# Mutating a nanobody against phosphoglycolate phosphatase

The target is phosphoglycolate phosphatase from an Acidobacteriota bacterium: MQEITTQLKYDAIVFDLDGTLADTFPTVLRIFNRLMSPRMGREWNFEELVPYFGPPETVMFRNIFPEGTDLDEVSEEFYRLSREDGADIRPFGGIREIVDDLRKSGVRLGVYSGATTEAARIRISHAGMLELFEVVLGGDQVNNYKPHPEGLIRMISHFGVEPKSVLYIGDMVADIDAGRGAGAMTAAVTWGAGKKDELVSARPDFIVENPGRLREILF

The starting nanobody, numbered sequentially along its chain, is: QVKLQESGGGLVQPGESLTLSCAVSVRFLIIDDLGWYRQAPGKQREMVASISLLGSTDYLDSVKGRFTVSRDNTKNTVKLQMNSLKPEDTAIYYCNARLDISGERYDYWGQGTQVTVSS

Modelled complex:
Amino acid sequence: MQEITTQLKYDAIVFDLDGTLADTFPTVLRIFNRLMSPRMGREWNFEELVPYFGPPETVMFRNIFPEGTDLDEVSEEFYRLSREDGADIRPFGGIREIVDDLRKSGVRLGVYSGATTEAARIRISHAGMLELFEVVLGGDQVNNYKPHPEGLIRMISHFGVEPKSVLYIGDMVADIDAGRGAGAMTAAVTWGAGKKDELVSARPDFIVENPGRLREILF
Amino acid sequence: QVKLQESGGGLVQPGESLTLSCAVSVRFLIIDDLGWYRQAPGKQREMVASISLLGSTDYLDSVKGRFTVSRDNTKNTVKLQMNSLKPEDTAIYYCNARLDISGERYDYWGQGTQVTVSS
Repeated sequence: MQEITTQLKYDAIVFDLDGTLADTFPTVLRIFNRLMSPRMGREWNFEELVPYFGPPETVMFRNIFPEGTDLDEVSEEFYRLSREDGADIRPFGGIREIVDDLRKSGVRLGVYSGATTEAARIRISHAGMLELFEVVLGGDQVNNYKPHPEGLIRMISHFGVEPKSVLYIGDMVADIDAGRGAGAMTAAVTWGAGKKDELVSARPDFIVENPGRLREILF
Repeated sequence: QVKLQESGGGLVQPGESLTLSCAVSVRFLIIDDLGWYRQAPGKQREMVASISLLGSTDYLDSVKGRFTVSRDNTKNTVKLQMNSLKPEDTAIYYCNARLDISGERYDYWGQGTQVTVSS
């Protein structure tokens, strides 16, 4: 007797958000400027903000704004602006279709972002994909941010699966280092913020130059 | 939102066993700690057992060796195996889910299930 079985390549797929799932950086920069320009007296460009990226926004604000600033108030305004002014966020071309197909396959899906959990959920919702993910973990739910593996260890434990059966997909070296430190498989995408030569040097299990290639490693 | 639903309570004789189960319904969040609290009439609610996401456990001293907490992250359930039950274990047992976000603790509670051990 012959039985045809469908075998998923992975038990869980975890995505980074900014620069991986969706092209969020122009929107994030605009929202930060609406928040920061009145308080700092000038507009910031992307290159000025990049050194502050990585940690969640609450840490970012502490590093940018003067001592004594009401950071809770700043954070609440940031979330309000993110809800109001994020409608132009779109998935990278082809990504929505891939995530839809993964959802239909029954694989466990999550997002692990350096952003706060609330900011990440707002952006994923603007991209029209929030309901496709079982879990969204932000940097405010860990003690140690990327490249430390803590967040992915938490994701893997949440899914209750073996680390090697998980693929973490991201666009920055910190993503690759976090995934490897958690014992997961790693895929570096080249359409985000990370430079390809640096991503290659981080030795991910896969280098992915477009969503069609991403589909090849997932299905 | 986080929803918790207990089951498995009831009336038993001293020395008997019960298993409590709690179904956890949650979207988007990872729950750090799951556990069981109990409240007897006229007493404050007390922690009975807790289990972290990574499997670390903690127990009320009076139940150590008799009660075992376990967690199935795949099914999103937490269970309390209660062996060698005593009349002093009579209480309403509440399932609890706890997580920390930005250093602030959030607790979610079930409605409770009654455990009565005959005296």

All structures and binding outcomes here are predicted rather than measured.

## F28→N and S102→L

The binder's F28, in CDR1, rests against target R121 and L130 and forms backbone hydrogen bonds with target E134 and V136. Its S102, in CDR3, hydrogen-bonds to target D140. With asparagine and leucine in their places, predicted engagement falls far below that of the starting design.

No reliable bound structure emerges. Losing the ring or the serine hydroxyl could each explain this.

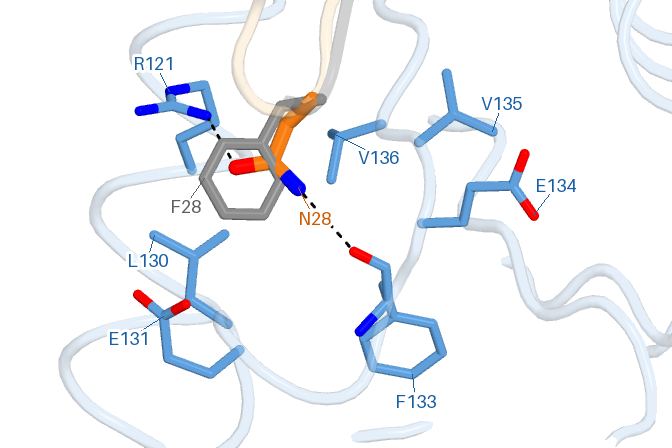
F28→N is shown with the old side chain gray, the new one orange, and target residues, including R121, L130 and V136, blue. These views use one predicted model apiece and draw its polar contacts as dashes; the text goes by what most predictions agree on, which may be fewer bonds.

## F28→Y

This mutation adds a hydroxyl to the ring lying against target R121 and L130. With tyrosine present, the binder's hold is expected to tighten, and this becomes the best design so far.

Y28 keeps the same contacts, so they do not explain the gain. A polar-tipped ring may suit a patch that mixes hydrocarbon and charge.

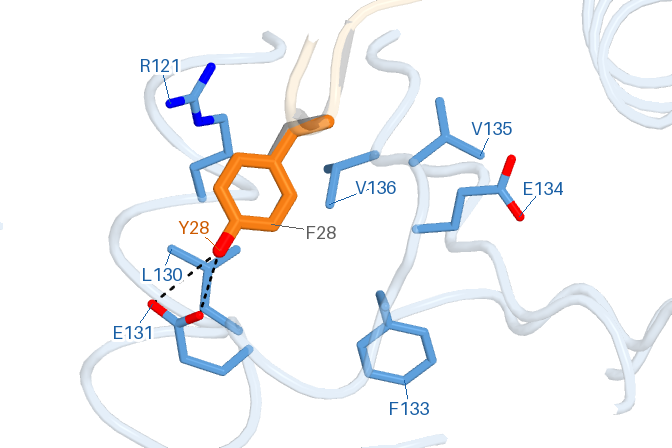
F28→Y is shown beside target R121, L130, E134 and V136.

## R27→L, I30→D, L53→P and I101→L

In CDR1, R27 grazes target E131, while I30 nestles among target V135, L137, M155 and H158. CDR2's L53 meets target R154 and S157, and CDR3's I101 meets target Q141. Modelling suggests that these mutations greatly loosen binding.

The mutant cannot be placed with confidence. Aspartate would put a charge in a largely hydrophobic site, and proline may distort CDR2, but neither is tested alone.

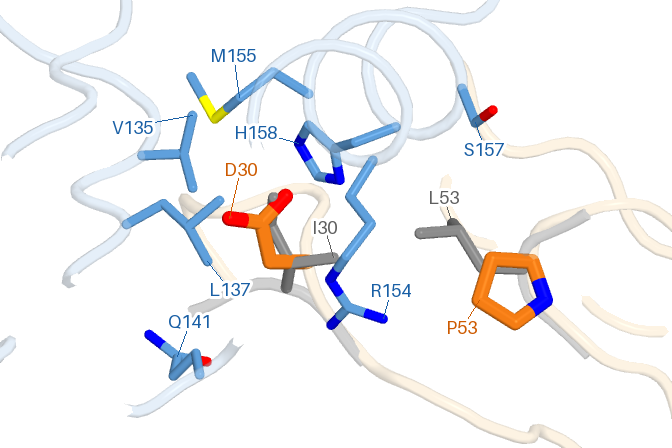
I30→D and L53→P are overlaid on the earlier pose, near target V135, R154, M155 and H158.

## R27→Y and D100→S

Both binder residues are peripheral: R27 brushes target E131, and D100 brushes target D140 and Q141. The mutant is predicted to underperform the best design so far.

The replacements remain peripheral, but the binder's Y28 loses its backbone bond to target E134, perhaps because CDR1 shifts.

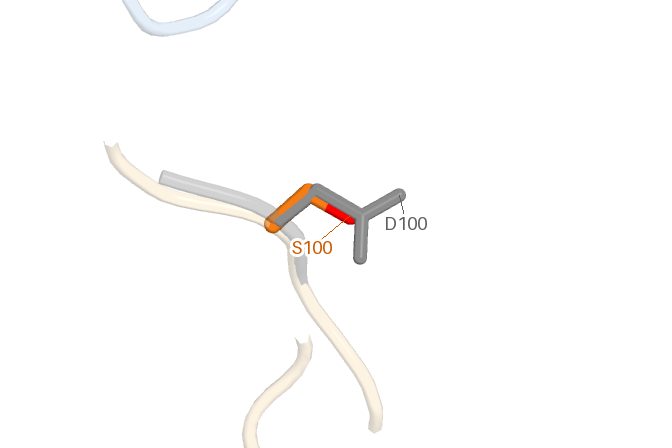
D100→S is shown with no target residue near enough to draw.

## D32→E, L53→I, L54→F and S102→D

The binder's D32 forms a salt bridge with target R154. L53 lies against target R154 and S157, L54 skims target I153 and S157, and S102 bonds to target D140. The mutations reduce computed engagement.

E32 keeps the salt bridge, I53 trades target R154 for H158, and F54 covers target I153, R154 and S157. D102 keeps only the backbone bond to target D140. The added packing apparently fails to offset the other changes.

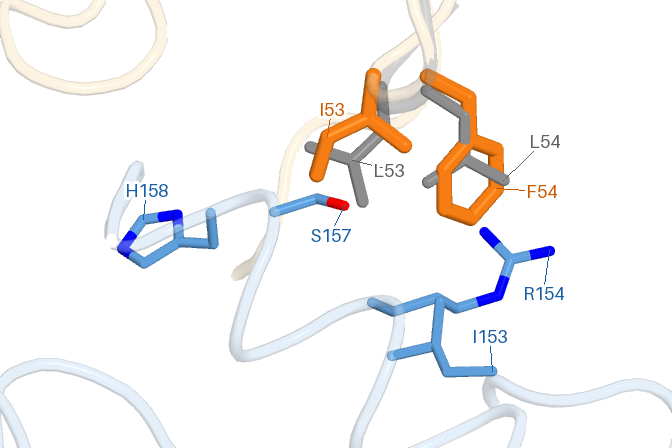
L53→I and L54→F are shown with target I153, R154, S157 and H158.

## L54→M

The binder's L54, which only skims target I153 and S157, becomes a longer, more flexible methionine. The hold is expected to stay about the same, so leucine remains.

M54 settles against target I153, R154 and S157. Extra contact with this helix seems to offer little.

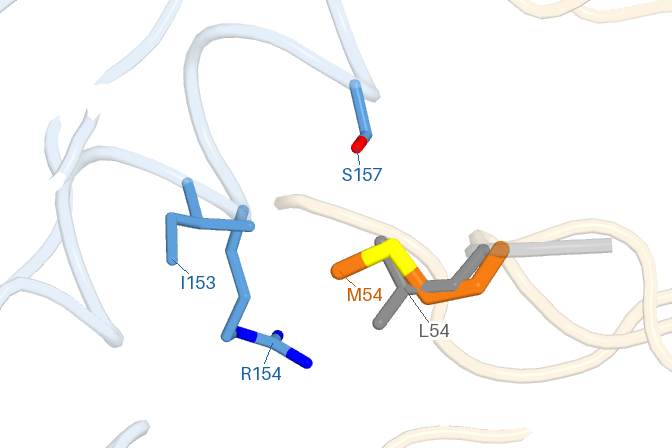
L54→M is shown beside target I153, R154 and S157.

## Y28→F, D100→S, I101→F and S102→D

The binder's Y28 sits on target R121 and L130. In CDR3, D100 grazes target D140 and Q141, I101 leans on target Q141, and S102 bonds to target D140. The modelled complex suggests tighter binding, and all four mutations carry forward.

F28 adds contact with target E131 but loses the E134 backbone bond, while S100 stays peripheral and F101 rests on target Q141. D102 now touches and hydrogen-bonds to target T58, and keeps its backbone bond to target D140 despite their like charges. Since tyrosine earlier outdid phenylalanine at 28, the CDR3 changes probably supply the gain together. S100 and D102 have each appeared in a poorer mutant, so context may matter.

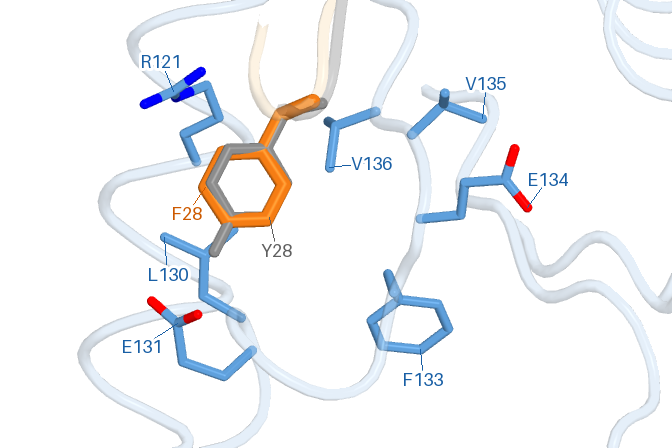
Y28→F is shown with target R121, L130, E131 and V136.

## R27→L, F28→G, L54→G and F101→I

The binder's R27 now forms a salt bridge with target E131, and F28 covers target R121, L130 and E131. L54 skims target I153 and S157, and F101 meets target Q141. This mutant is predicted to bind less well than the best design so far.

L27 hydrogen-bonds to target R121 through backbone, G28 keeps its backbone bond to target V136, G54 makes no lasting contact, and I101 moves onto target D140. Losing the salt bridge and ring packing probably outweighs the new contacts.

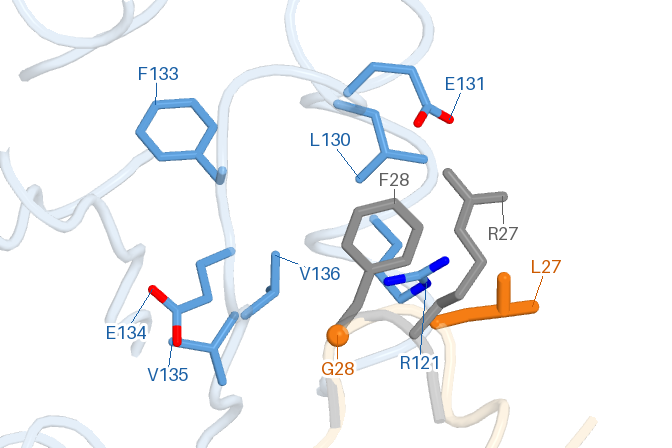
F28→G and R27→L are shown near target R121, L130, E131 and V136.

## F28→Y and L99→N

The binder's F28 lies on target R121, L130 and E131, while CDR3's L99 hardly reaches target Q141. Predicted engagement improves, and both mutations are kept.

Y28 and N99 make the same contacts as their predecessors. Elsewhere, the binder's I30 gains a backbone hydrogen bond to target Q141, and R27 loses its salt bridge. The gain fits the earlier preference for tyrosine, although N99 may contribute.

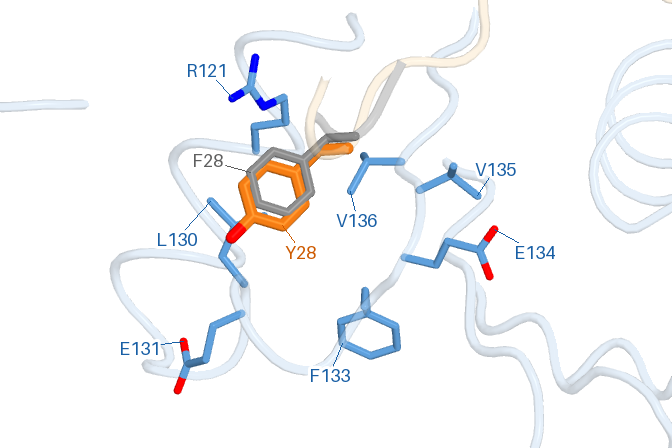
F28→Y is shown against target R121, L130, E131 and V136.

## L29→R and F101→Y

The binder's L29 lightly touches target T117 and Q141, and F101 presses against the same pair. With both mutations, the hold is expected to loosen sharply.

No dependable complex is found. A bulky charge and an added hydroxyl may crowd this shared spot, but their effects cannot be separated.

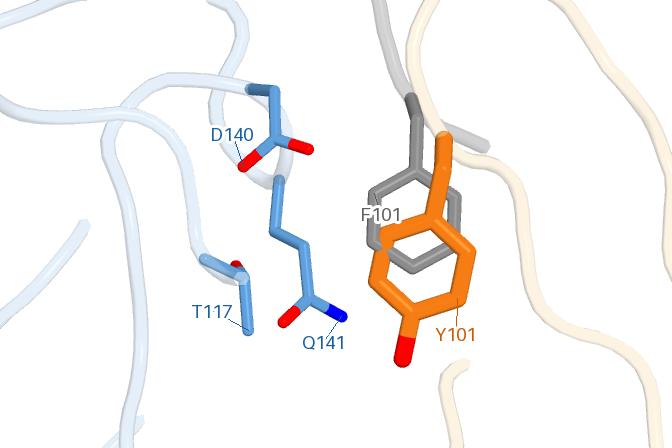
F101→Y is shown with target T117, D140 and Q141.

## N99→L, S100→D, F101→Q and D102→G

In CDR3, N99 and S100 make only glancing contacts, F101 covers target T117 and Q141, and D102 bonds to target T58 and D140. The modelled complex points to much weaker binding for this mutant.

L99 loses steady contact, Q101 only brushes target R121 and D140, and G102 loses target T58. Backbone hydrogen bonds link D100 to target Q141 and G102 to target D140, but apparently cannot replace the lost side-chain contacts.

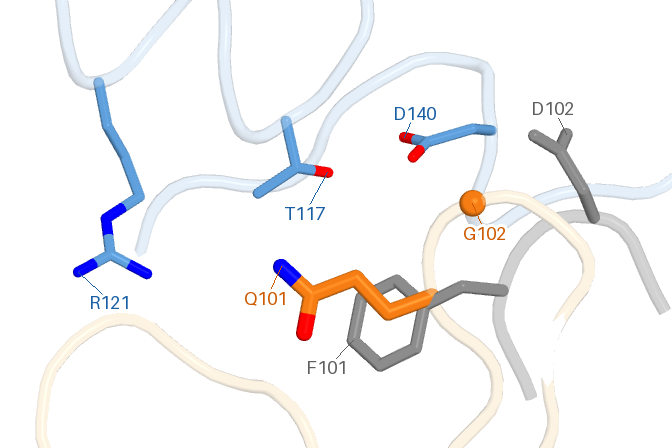
D102→G and F101→Q are shown near target T117, R121 and D140, with the old binder overlaid on the new pose.

## Y28→P, L29→I, L53→I and F101→V

The binder's Y28 pairs its backbone with target V136, and L53 rests on target R154 and H158. L29 grazes target T117 and Q141, where F101 packs. The mutant is predicted to fall far short of the best design so far.

Its placement is uncertain. Proline is a plausible cause, since it lacks both an aromatic ring and a backbone NH, though the other mutations may add to the loss.

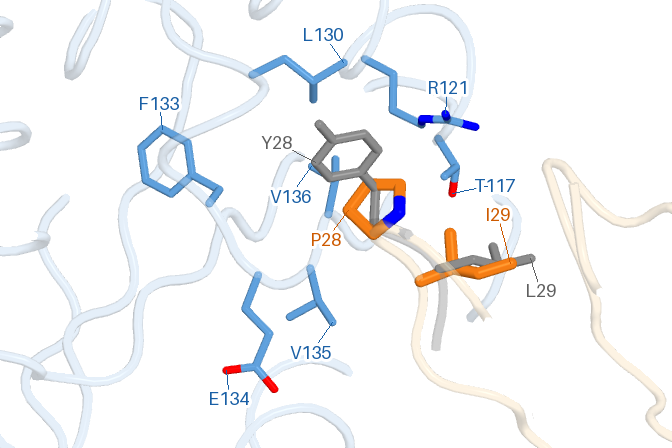
Y28→P and L29→I are overlaid on the earlier pose, near target T117, R121, L130 and V136.

## Y28→G, L54→M, S100→I and F101→Y

The binder's Y28 covers target R121, L130 and E131, and F101 covers target T117 and Q141. L54 and S100 sit at the interface's edge. Together, the mutations greatly reduce computed engagement.

G28 retains only the backbone bond to target V136, and Y101 loses target T117. M54 meets target I153, while I100 stays peripheral. Lost packing at 28 and 101 is the likeliest explanation.

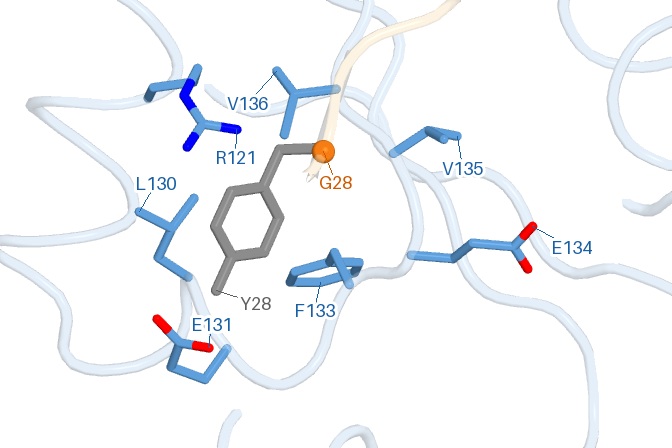
Y28→G is shown with target R121, L130, E131 and V136.

## Y28→R

Arginine replaces the binder's ring on target R121, L130 and E131. With this mutation alone, the hold is expected to become far looser.

No convincing bound arrangement appears. Arginine could in principle pair with target E131, but losing the ring and bringing a positive charge near target R121 probably cost more.

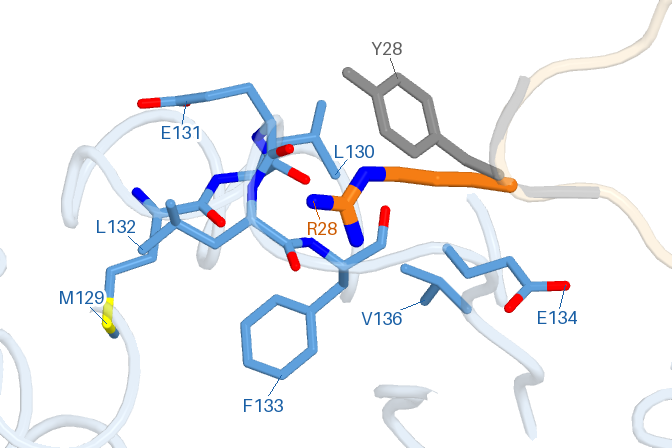
Y28→R is overlaid on the earlier pose, near target L130, E131, E134 and V136.

## Y28→F, L53→I, S100→R and D102→Q

The binder's Y28 occupies the patch around target L130, and L53 contacts target R154, S157 and H158. S100 grazes target D140 and Q141, and D102 bonds to target T58 and D140. Modelling suggests that these mutations weaken binding greatly.

F28 keeps its packing and regains the backbone bond to target E134, and R100 stays peripheral. However, I53 loses target R154 and Q102 loses target T58. These losses, with the missing tyrosine hydroxyl, may account for the drop.

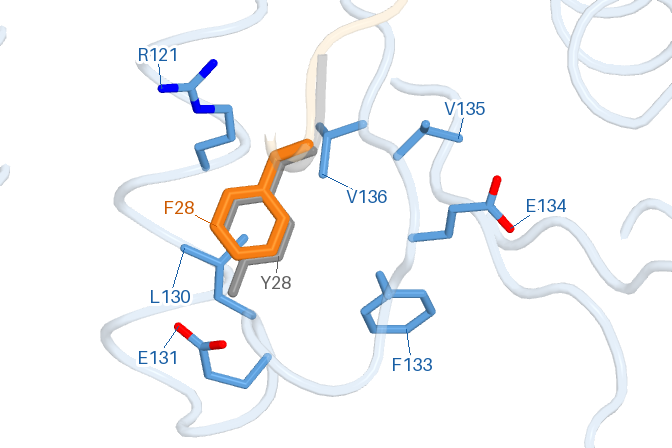
Y28→F is shown beside target R121, L130, E134 and V136.

## S100→T

The binder's S100, at the fringe of target D140 and Q141, gains a methyl group. The mutant is predicted to roughly match the best design so far, so serine stays.

T100 remains marginal, which may explain the tolerance. The binder's D32 gains a hydrogen bond to target Q141 and its F101 reaches target D140, without evident benefit.

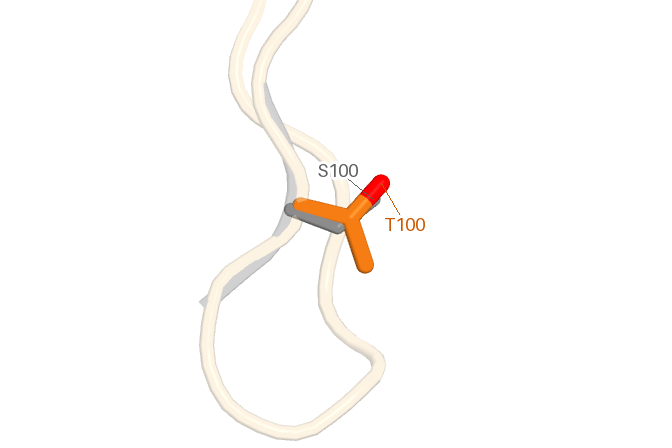
S100→T is shown with no target residue close enough to appear.

## What this target wants from a binder

The best design overall carries F28→Y, L99→N, D100→S, I101→F and S102→D, and is predicted to bind far better than the start, with a confidently modelled interface: QVKLQESGGGLVQPGESLTLSCAVSVRYLIIDDLGWYRQAPGKQREMVASISLLGSTDYLDSVKGRFTVSRDNTKNTVKLQMNSLKPEDTAIYYCNARNSFDGERYDYWGQGTQVTVSS

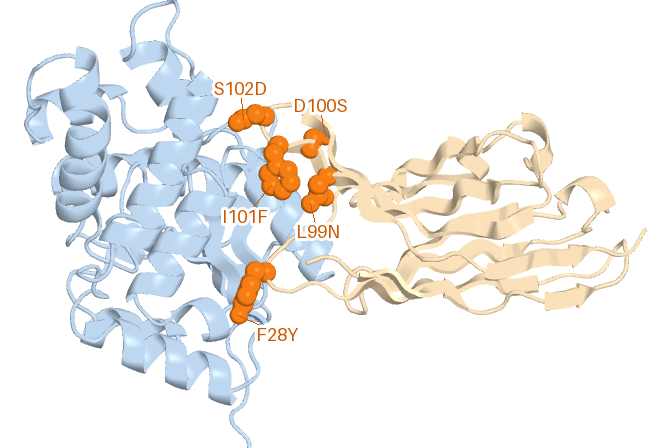
The final complex shows the target in pale blue, the binder in pale orange, and side chains that differ from the start as orange spheres.

The predictions most clearly favor an aromatic residue at binder position 28, preferably tyrosine, lying on target R121, L130 and E131 with its backbone bonded to target V136. In CDR3, they favor phenylalanine at 101 against target T117 and Q141, and aspartate at 102 reaching target T58, although that evidence comes from combined mutations.

The favored design also retains hydrophobic I30 against target V135, M155 and H158, acidic D32 paired with target R154, and aliphatic L53 on target R154 and H158. Framework N73 hydrogen-bonds to the backbone of target S157. None of these is tested alone.

Methionine at 54 and threonine at 100 make little predicted difference. The predictions argue against arginine at 28, and against combinations that remove that ring, put a charge at 30, replace L53, or give up F101 or D102.